Q: The target is a type II toxin-antitoxin system HicA family toxin from Devosia: MLSDSREIVRRLEADGFALVSTRGSHHKYRHSGTGRVVILPHPRRDIPIGTVRSIYRQAGWSTDDSH

The starting nanobody is: QVQLQESGGGLVQPGGSLRLSCAASGLISDDNTMSWYRQAPGKERELVATTYWDDFPPQYADSVKGRFTISRDNAKNTVSLQMNSLKPEDTAVYYCNLLDYLEDDIEDYWGQGTQVTVSS

Backbone model:
């Protein structure tokens, strides 16, 4: 899983998400096709795994677990 | 430590209505989202609806748009899901979720779930 917010943002943008607002370090991205929203700390390196998992869930991305 | 308690589940006929509630207790920052997810037997847990701390419009899964309405009371940290025109495919365990957006982290909390069954 990606743990640098810049890499996560790059993947979000590649998937069709665009930045729609910011509040402090929290950046809100929205997918125009699905309406899905992802909010993440940015810029931030070495994001904790628990936070990365919640970002992946918000984005609809599968995690690296085998299930 | 945040705890979430769902209520309002039950058995209802097709076309009927239910209102789910979820109360959050504990220390919660001003920046949080509250969501409803559901999981039917043999299926993956799916997002139903999300509210935000700001005036950003709620998000809904396509399958529930126009039938379900999410609302929240920020003073009580309570989220509700009004479910109208219920269908058998809405049958699932419904889970309340809270994401607490801390300065450098996101804390993720889940309720125990409440069963909704839509059957004649």
């Amino acid at each position: 899983m990606l743990s640098d917010s810049r890499e996560i943002v790059r993947r979000l943008e590649a998937d069709g998400f665009a930045l729609v607002s910011t509040r402090g370090s929290h950046h809100k991205y929205r997918h125009s096709g699905t309406g899905r929203v992802v909010i993440l700390p940015h810029p931030r390196r070495d994001i904790p795994i628990g936070t990365v998992r919640s970002i992946y869930r918000q984005a609809g991305w599968s995690t690296d677990d085998s299930h | 430590q945040v705890q979430l308690q769902e209520s309002g589940g039950g058995l209802v006929q097709p076309g009927g209505s239910l209102r789910l509630s979820c109360a959050a207790s504990g220390l919660i920052s001003d920046d949080n989202t509250m969501s409803w997810y559901r999981q039917a037997p043999g299926k993956e847990r799916e997002l139903v609806a999300t509210t935000y701390w700001d005036d950003f419009p709620p998000q809904y899964a396509d399958s529930v748009k126009g039938r379900f309405t999410i609302s929240r009371d920020n003073a009580k940290n309570t989220v509700s899901l009004q479910m109208n025109s219920l269908k058998p495919e809405d049958t699932a365990v419904y889970y309340c979720n809270l994401l607490d957006y801390l300065e450098d982290d996101i804390e993720d909390y889940w309720g125990q779930g409440t069963q909704v069954t839509v059957s004649s």

A: Every structure and binding effect described here is a computer prediction, not a measurement.

Q: Numbering sequentially along each chain, how does a candidate with the binder replacements Phe56Val and Ile106Leu fare?

A: It is disfavored by the calculation. Originally, Phe56 in CDR2 lies against target Val20, Lys28, Arg30 and Val37, while Ile106 in CDR3 meets target Pro41 and Thr51. Valine may cover too little surface, but the candidate cannot be placed reliably. The starting design remains the incumbent.

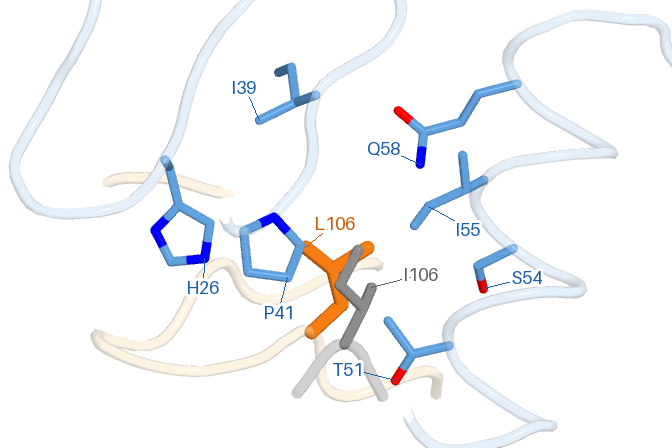
Ile106Leu near target Pro41 and Thr51, with the old side chain gray, the new one orange and target residues blue. Throughout, dashed lines are the polar contacts of just the one model drawn; the text goes by what most predictions agree on, which may be fewer bonds.

Q: What about Leu99Arg, Ile106Pro and Asp108Glu in CDR3?

A: The calculation strongly disfavors them, and no dependable pose emerges. Proline cannot donate a backbone hydrogen bond, which may break Ile106's link to target Thr51. Leu99's packing against target Gln58 and Asp108's salt bridge to target Arg57 are also at risk.

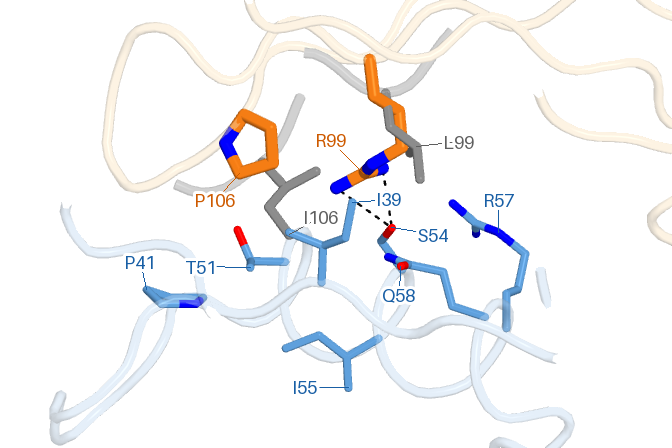
Ile106Pro and Leu99Arg near target Thr51, Arg57 and Gln58.

Q: And Phe56Tyr with Tyr101His?

A: The calculation is about neutral, so the incumbent stays. Tyr56 keeps most of the old packing but leaves target Arg30. His101 still meets target His26 and Ile39, without tyrosine's hydrogen bond to target Gln58.

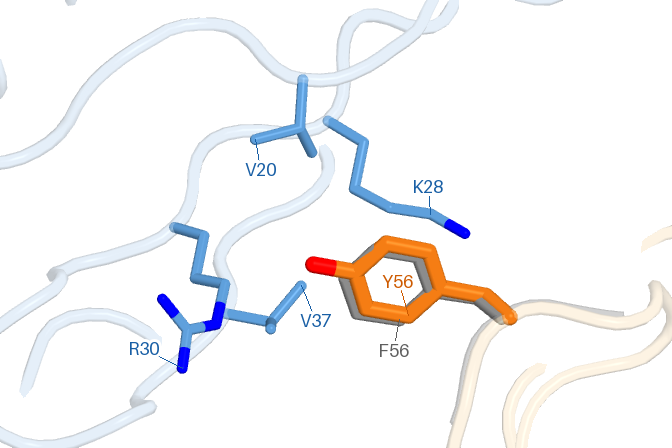
Phe56Tyr among target Val20, Lys28, Arg30 and Val37.

Q: How do Leu99Pro and Leu102Ile do?

A: They are disfavored. Pro99 only grazes target Gln58, and position 102 loses its backbone hydrogen bond to target His26. The pose shifts and binder Trp53 leaves target Arg23 and Ile39, perhaps because CDR3 is reshaped.

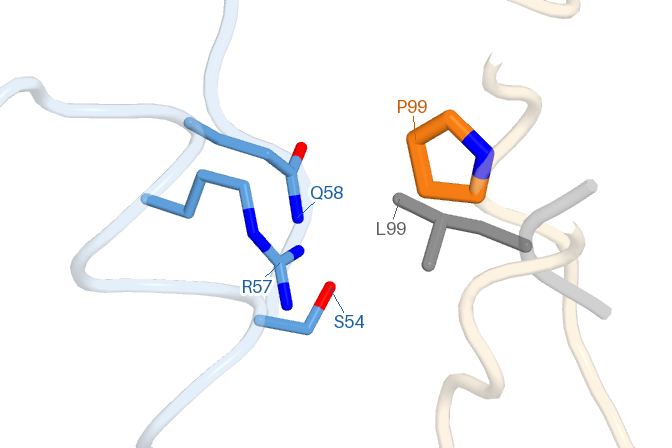
Leu99Pro beside target Ser54, Arg57 and Gln58.

Q: What of Leu102His with Asp108Ser?

A: This pair is strongly disfavored, with no trustworthy pose. Position 102 binds target His26 through its backbone, so losing the charge that pairs with target Arg57 seems the likelier cause.

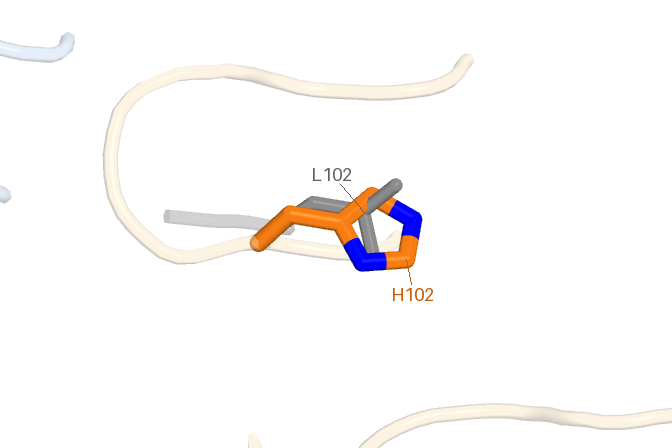
Leu102His, with no target residue close enough to draw.

Q: And Tyr52Ser with Leu102Tyr?

A: The calculation disfavors them. Position 52 trades packing against target Val37 and Ile39 for a hydrogen bond to target Lys28. Tyr102 merely brushes target His26, whose backbone bond now involves binder Glu103.

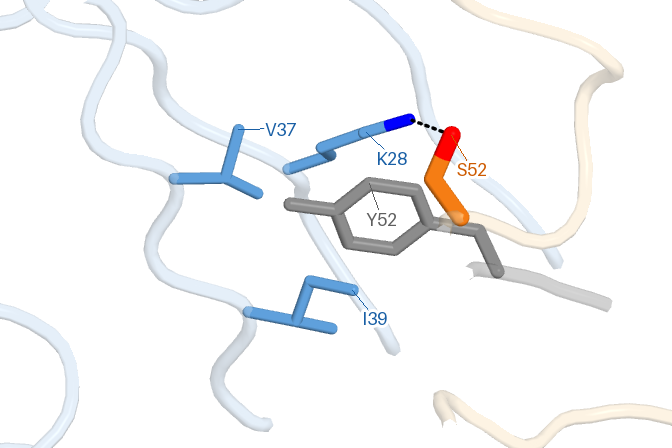
Tyr52Ser near target Lys28, Val37 and Ile39.

Q: What happens with Gln59Met and Asp105Glu?

A: This candidate is favored and becomes the incumbent. Gln59 in CDR2 hardly reaches the target, whereas Met59 rests against target Arg36, plausibly along its aliphatic stem. Glu105 gives up aspartate's hydrogen bond to target Thr51, so that bond appears dispensable.

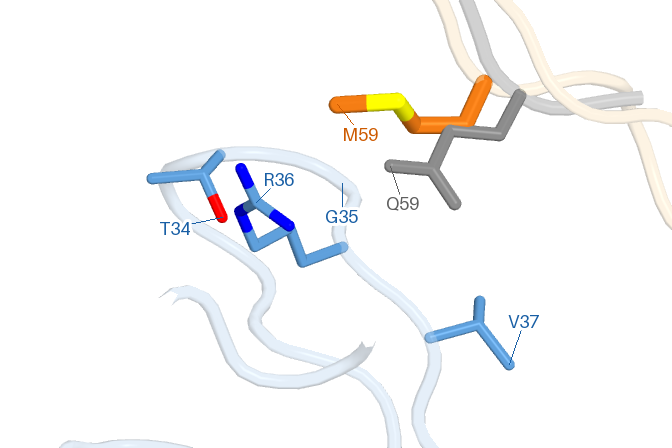
Gln59Met beside target Gly35, Arg36 and Val37.

Q: How about Phe56Trp and Glu103Asn?

A: They are disfavored. Although larger, Trp56 keeps only target Val20 and Arg30, losing Lys28 and Val37. The backbone hydrogen bonds from binder positions 102 and 103 to target His26 and Ser25 also disappear.

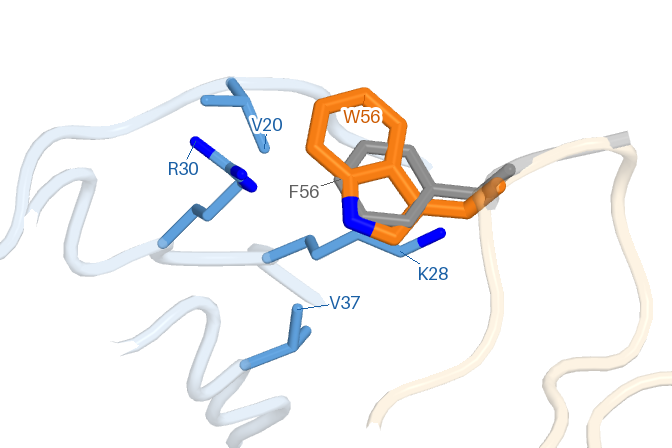
Phe56Trp among target Val20, Lys28, Arg30 and Val37.

Q: And Tyr52Asn, Asp54Pro and Leu99Ser together?

A: They are neither favored nor disfavored, and are not kept. Compensation may explain it: binder Asp55 takes over Asp54's salt bridge to target Lys28, Asn52 still meets target Val37, and position 99 swaps packing against target Gln58 for a hydrogen bond to target Arg57.

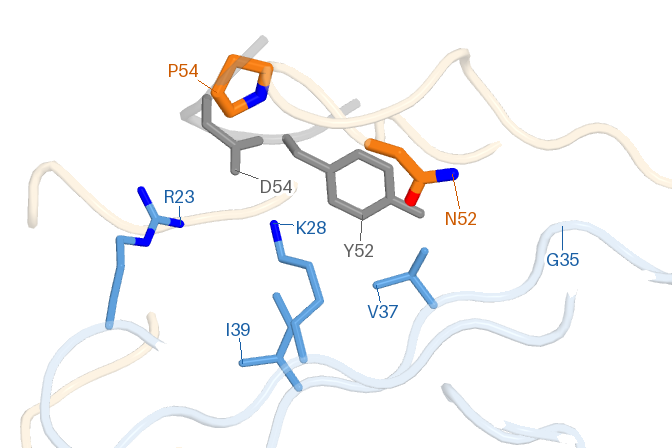
Tyr52Asn and Asp54Pro near target Lys28 and Val37.

Q: What does Phe56Tyr do alongside Ile106Leu?

A: The calculation strongly disfavors the combination, and the contacts do not explain why. Both positions keep their partners, and Tyr56 adds a hydrogen bond to target Arg30.

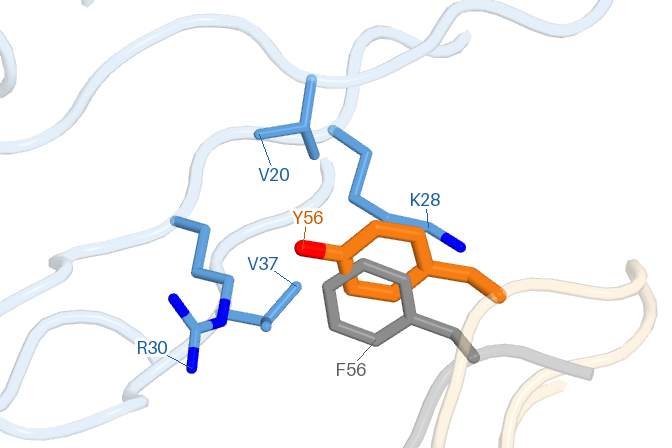
Phe56Tyr beside target Val20, Lys28, Arg30 and Val37.

Q: What about Asp31Gln with Asp108Tyr?

A: That candidate is strongly disfavored, and its placement is uncertain. Asp31 in CDR1 makes little contact in the incumbent, so suspicion falls on putting a bulky neutral ring where Asp108 pairs with target Arg57.

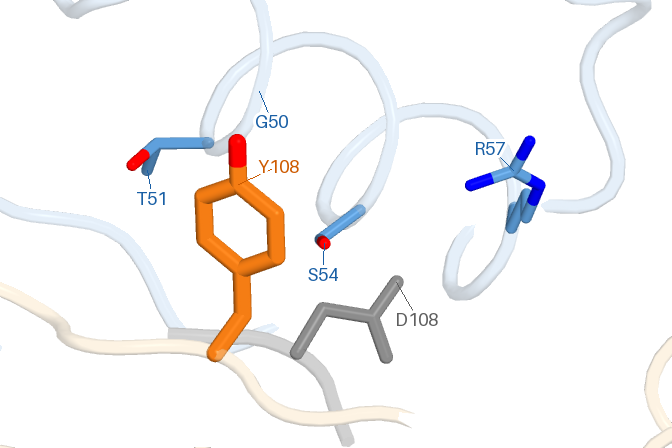
Asp108Tyr near target Ser54 and Arg57.

Q: How do Tyr52Phe, Met59Tyr and Leu102Arg fare?

A: The calculation favors them, and all are carried forward. Phe52 reaches target Ile39 as well as Val37, a nonpolar patch that may suit a ring without a hydroxyl. Tyr59 extends its packing from target Arg36 to Gly35, and Arg102 preserves the backbone bond to target His26. No single replacement can take the credit.

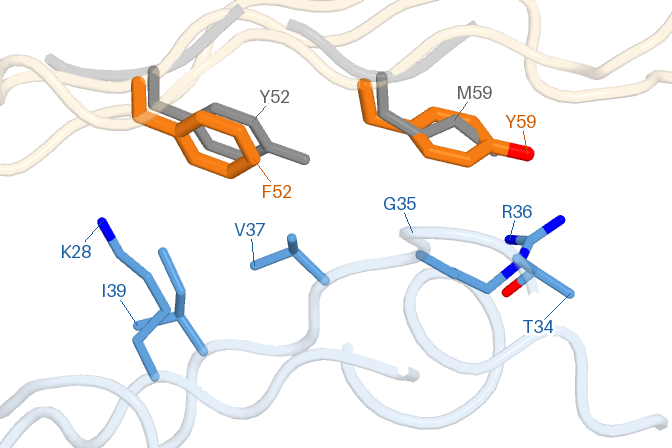
Met59Tyr and Tyr52Phe near target Gly35, Arg36, Val37 and Ile39.

Q: And Asp30Tyr with Phe52Val?

A: They are disfavored. Tyr30 gains packing against target Arg23, but Val52 scarcely reaches target Val37 and Ile39, a loss that may outweigh the gain.

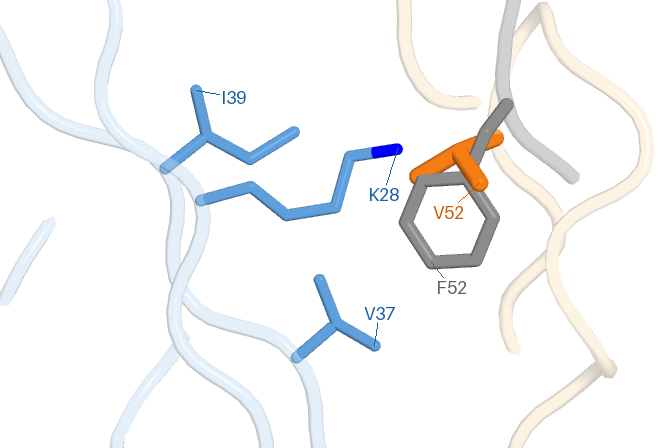
Phe52Val beside target Lys28, Val37 and Ile39.

Q: What of Phe52Asn and Leu99Phe?

A: These are strongly disfavored, with no reliable pose. The ring covering target Val37 and Ile39 is gone, and Phe99 may crowd target Gln58. Asn52 also appears in an earlier neutral candidate, so it cannot simply be blamed.

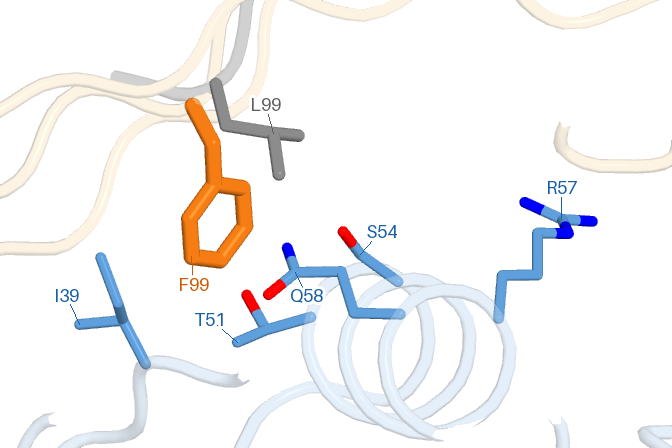
Leu99Phe near target Ser54, Arg57 and Gln58.

Q: How about Tyr101Glu and Glu105Ala?

A: The calculation strongly disfavors this candidate. Glu101 still contacts target His26 and Ile39, but a charge beside nonpolar Ile39 is probably costly. Position 105 stays peripheral, while binder Tyr37 and Asn97 lose their hydrogen bonds to target Arg57.

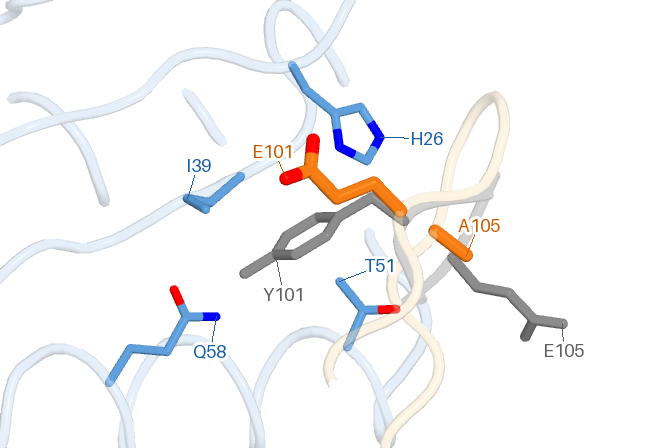
Tyr101Glu and Glu105Ala near target His26, Ile39 and Thr51.

Q: And Asp54Ser with Asp108Ser?

A: They are strongly disfavored, and no convincing complex results. The replacements remove the acids paired with target Lys28 and Arg57, respectively, suggesting lost charge complementarity.

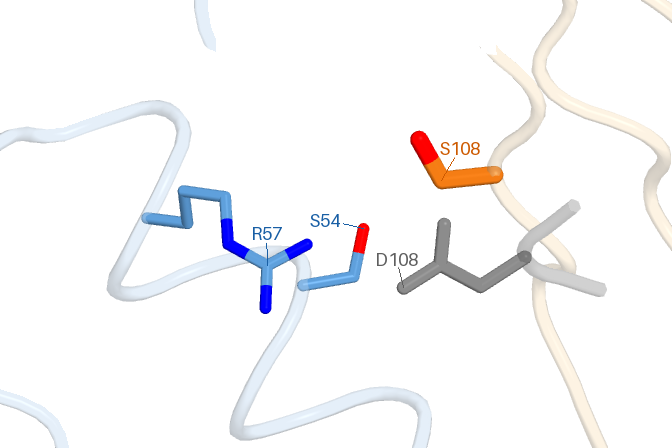
Asp108Ser beside target Ser54 and Arg57.

Q: What happens with Asp31Phe and Tyr101Leu?

A: The pair is favored, giving a new incumbent. Phe31 lies against target Arg23 without the former salt bridge. Leu101 retains packing with target His26 and Ile39 but drops the hydrogen bond to target Gln58. Nonpolar coverage may matter more here than those polar links.

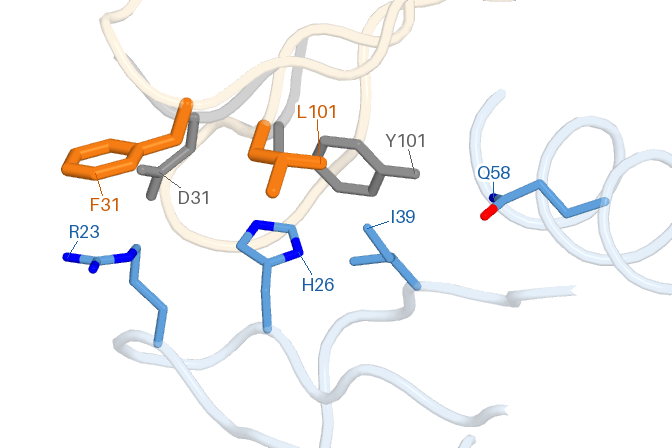
Tyr101Leu and Asp31Phe near target Arg23, His26 and Ile39.

Q: What about Phe31Tyr and Ile106Ser?

A: The calculation disfavors them. Tyr31 adds a hydrogen bond to target Arg23. Ser106 keeps the backbone bond to target Thr51 but loses isoleucine's packing there and at target His26, suggesting that the side chain matters too.

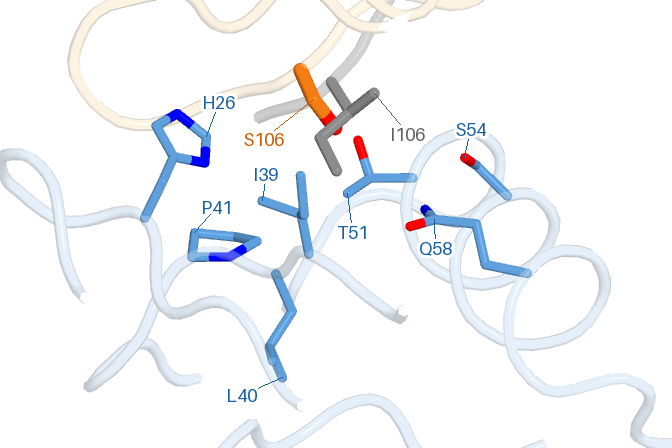
Ile106Ser near target His26, Pro41 and Thr51.

Q: And Leu101Phe with Glu105Trp?

A: This candidate is favored and replaces the incumbent. Phe101 keeps target His26 and Ile39, and Trp105, like the glutamate, only skims the surface. The benefit may be indirect: binder Asp30 gains a salt bridge to target Arg23, binder Phe31 reaches target His26, and binder Trp53 meets target Lys28.

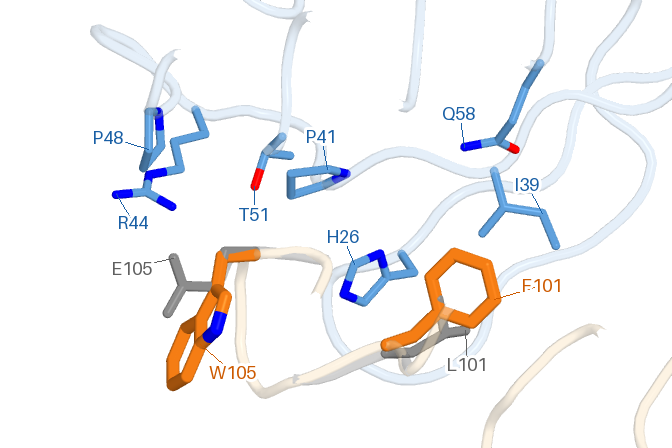
Leu101Phe and Glu105Trp near target His26, Ile39, Arg44 and Thr51.

Q: Which design is best overall?

A: This incumbent, which the calculation strongly favors over the start, with a confidently predicted interface. It carries Asp31Phe, Tyr52Phe, Gln59Tyr, Tyr101Phe, Leu102Arg and Asp105Trp: QVQLQESGGGLVQPGGSLRLSCAASGLISDFNTMSWYRQAPGKERELVATTFWDDFPPYYADSVKGRFTISRDNAKNTVSLQMNSLKPEDTAVYYCNLLDFREDWIEDYWGQGTQVTVSS

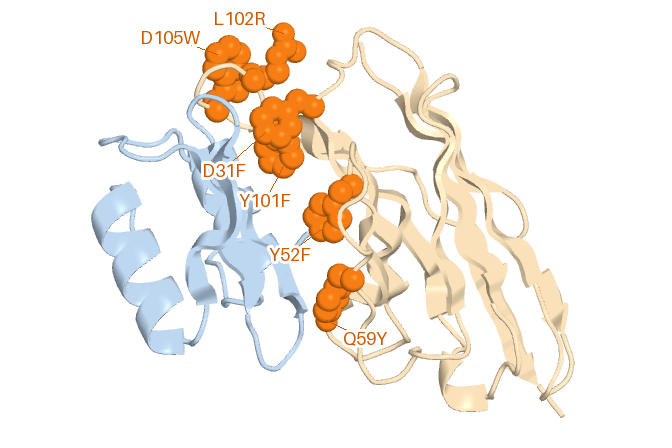
The whole final complex, with the target pale blue, the binder pale orange and side chains that differ from the start as orange spheres.

Q: What does this target want from a binder?

A: The predictions favor nonpolar coverage of its strands: Phe52 on target Val37 and Ile39, Tyr59 on target Arg36, Phe31 on target Arg23, and phenylalanine or leucine at 101 on target His26 and Ile39. They favor retaining Phe56 over target Val20, Lys28 and Arg30, and the aliphatic Leu99 and Ile106 against the target's helical Gln58 and Thr51.

They also favor acids facing target arginines, especially Asp108 at target Arg57, which binder framework residues Tyr37 and Trp110 also contact. Binder positions 102 and 103 supply backbone hydrogen bonds to target His26 and Ser25, while 105 accepts quite different side chains.

The predictions argue against replacing Asp108 or Ile106, shrinking Phe52, or putting an acid at 101. Since replacements always come in groups, each of these preferences is an inference.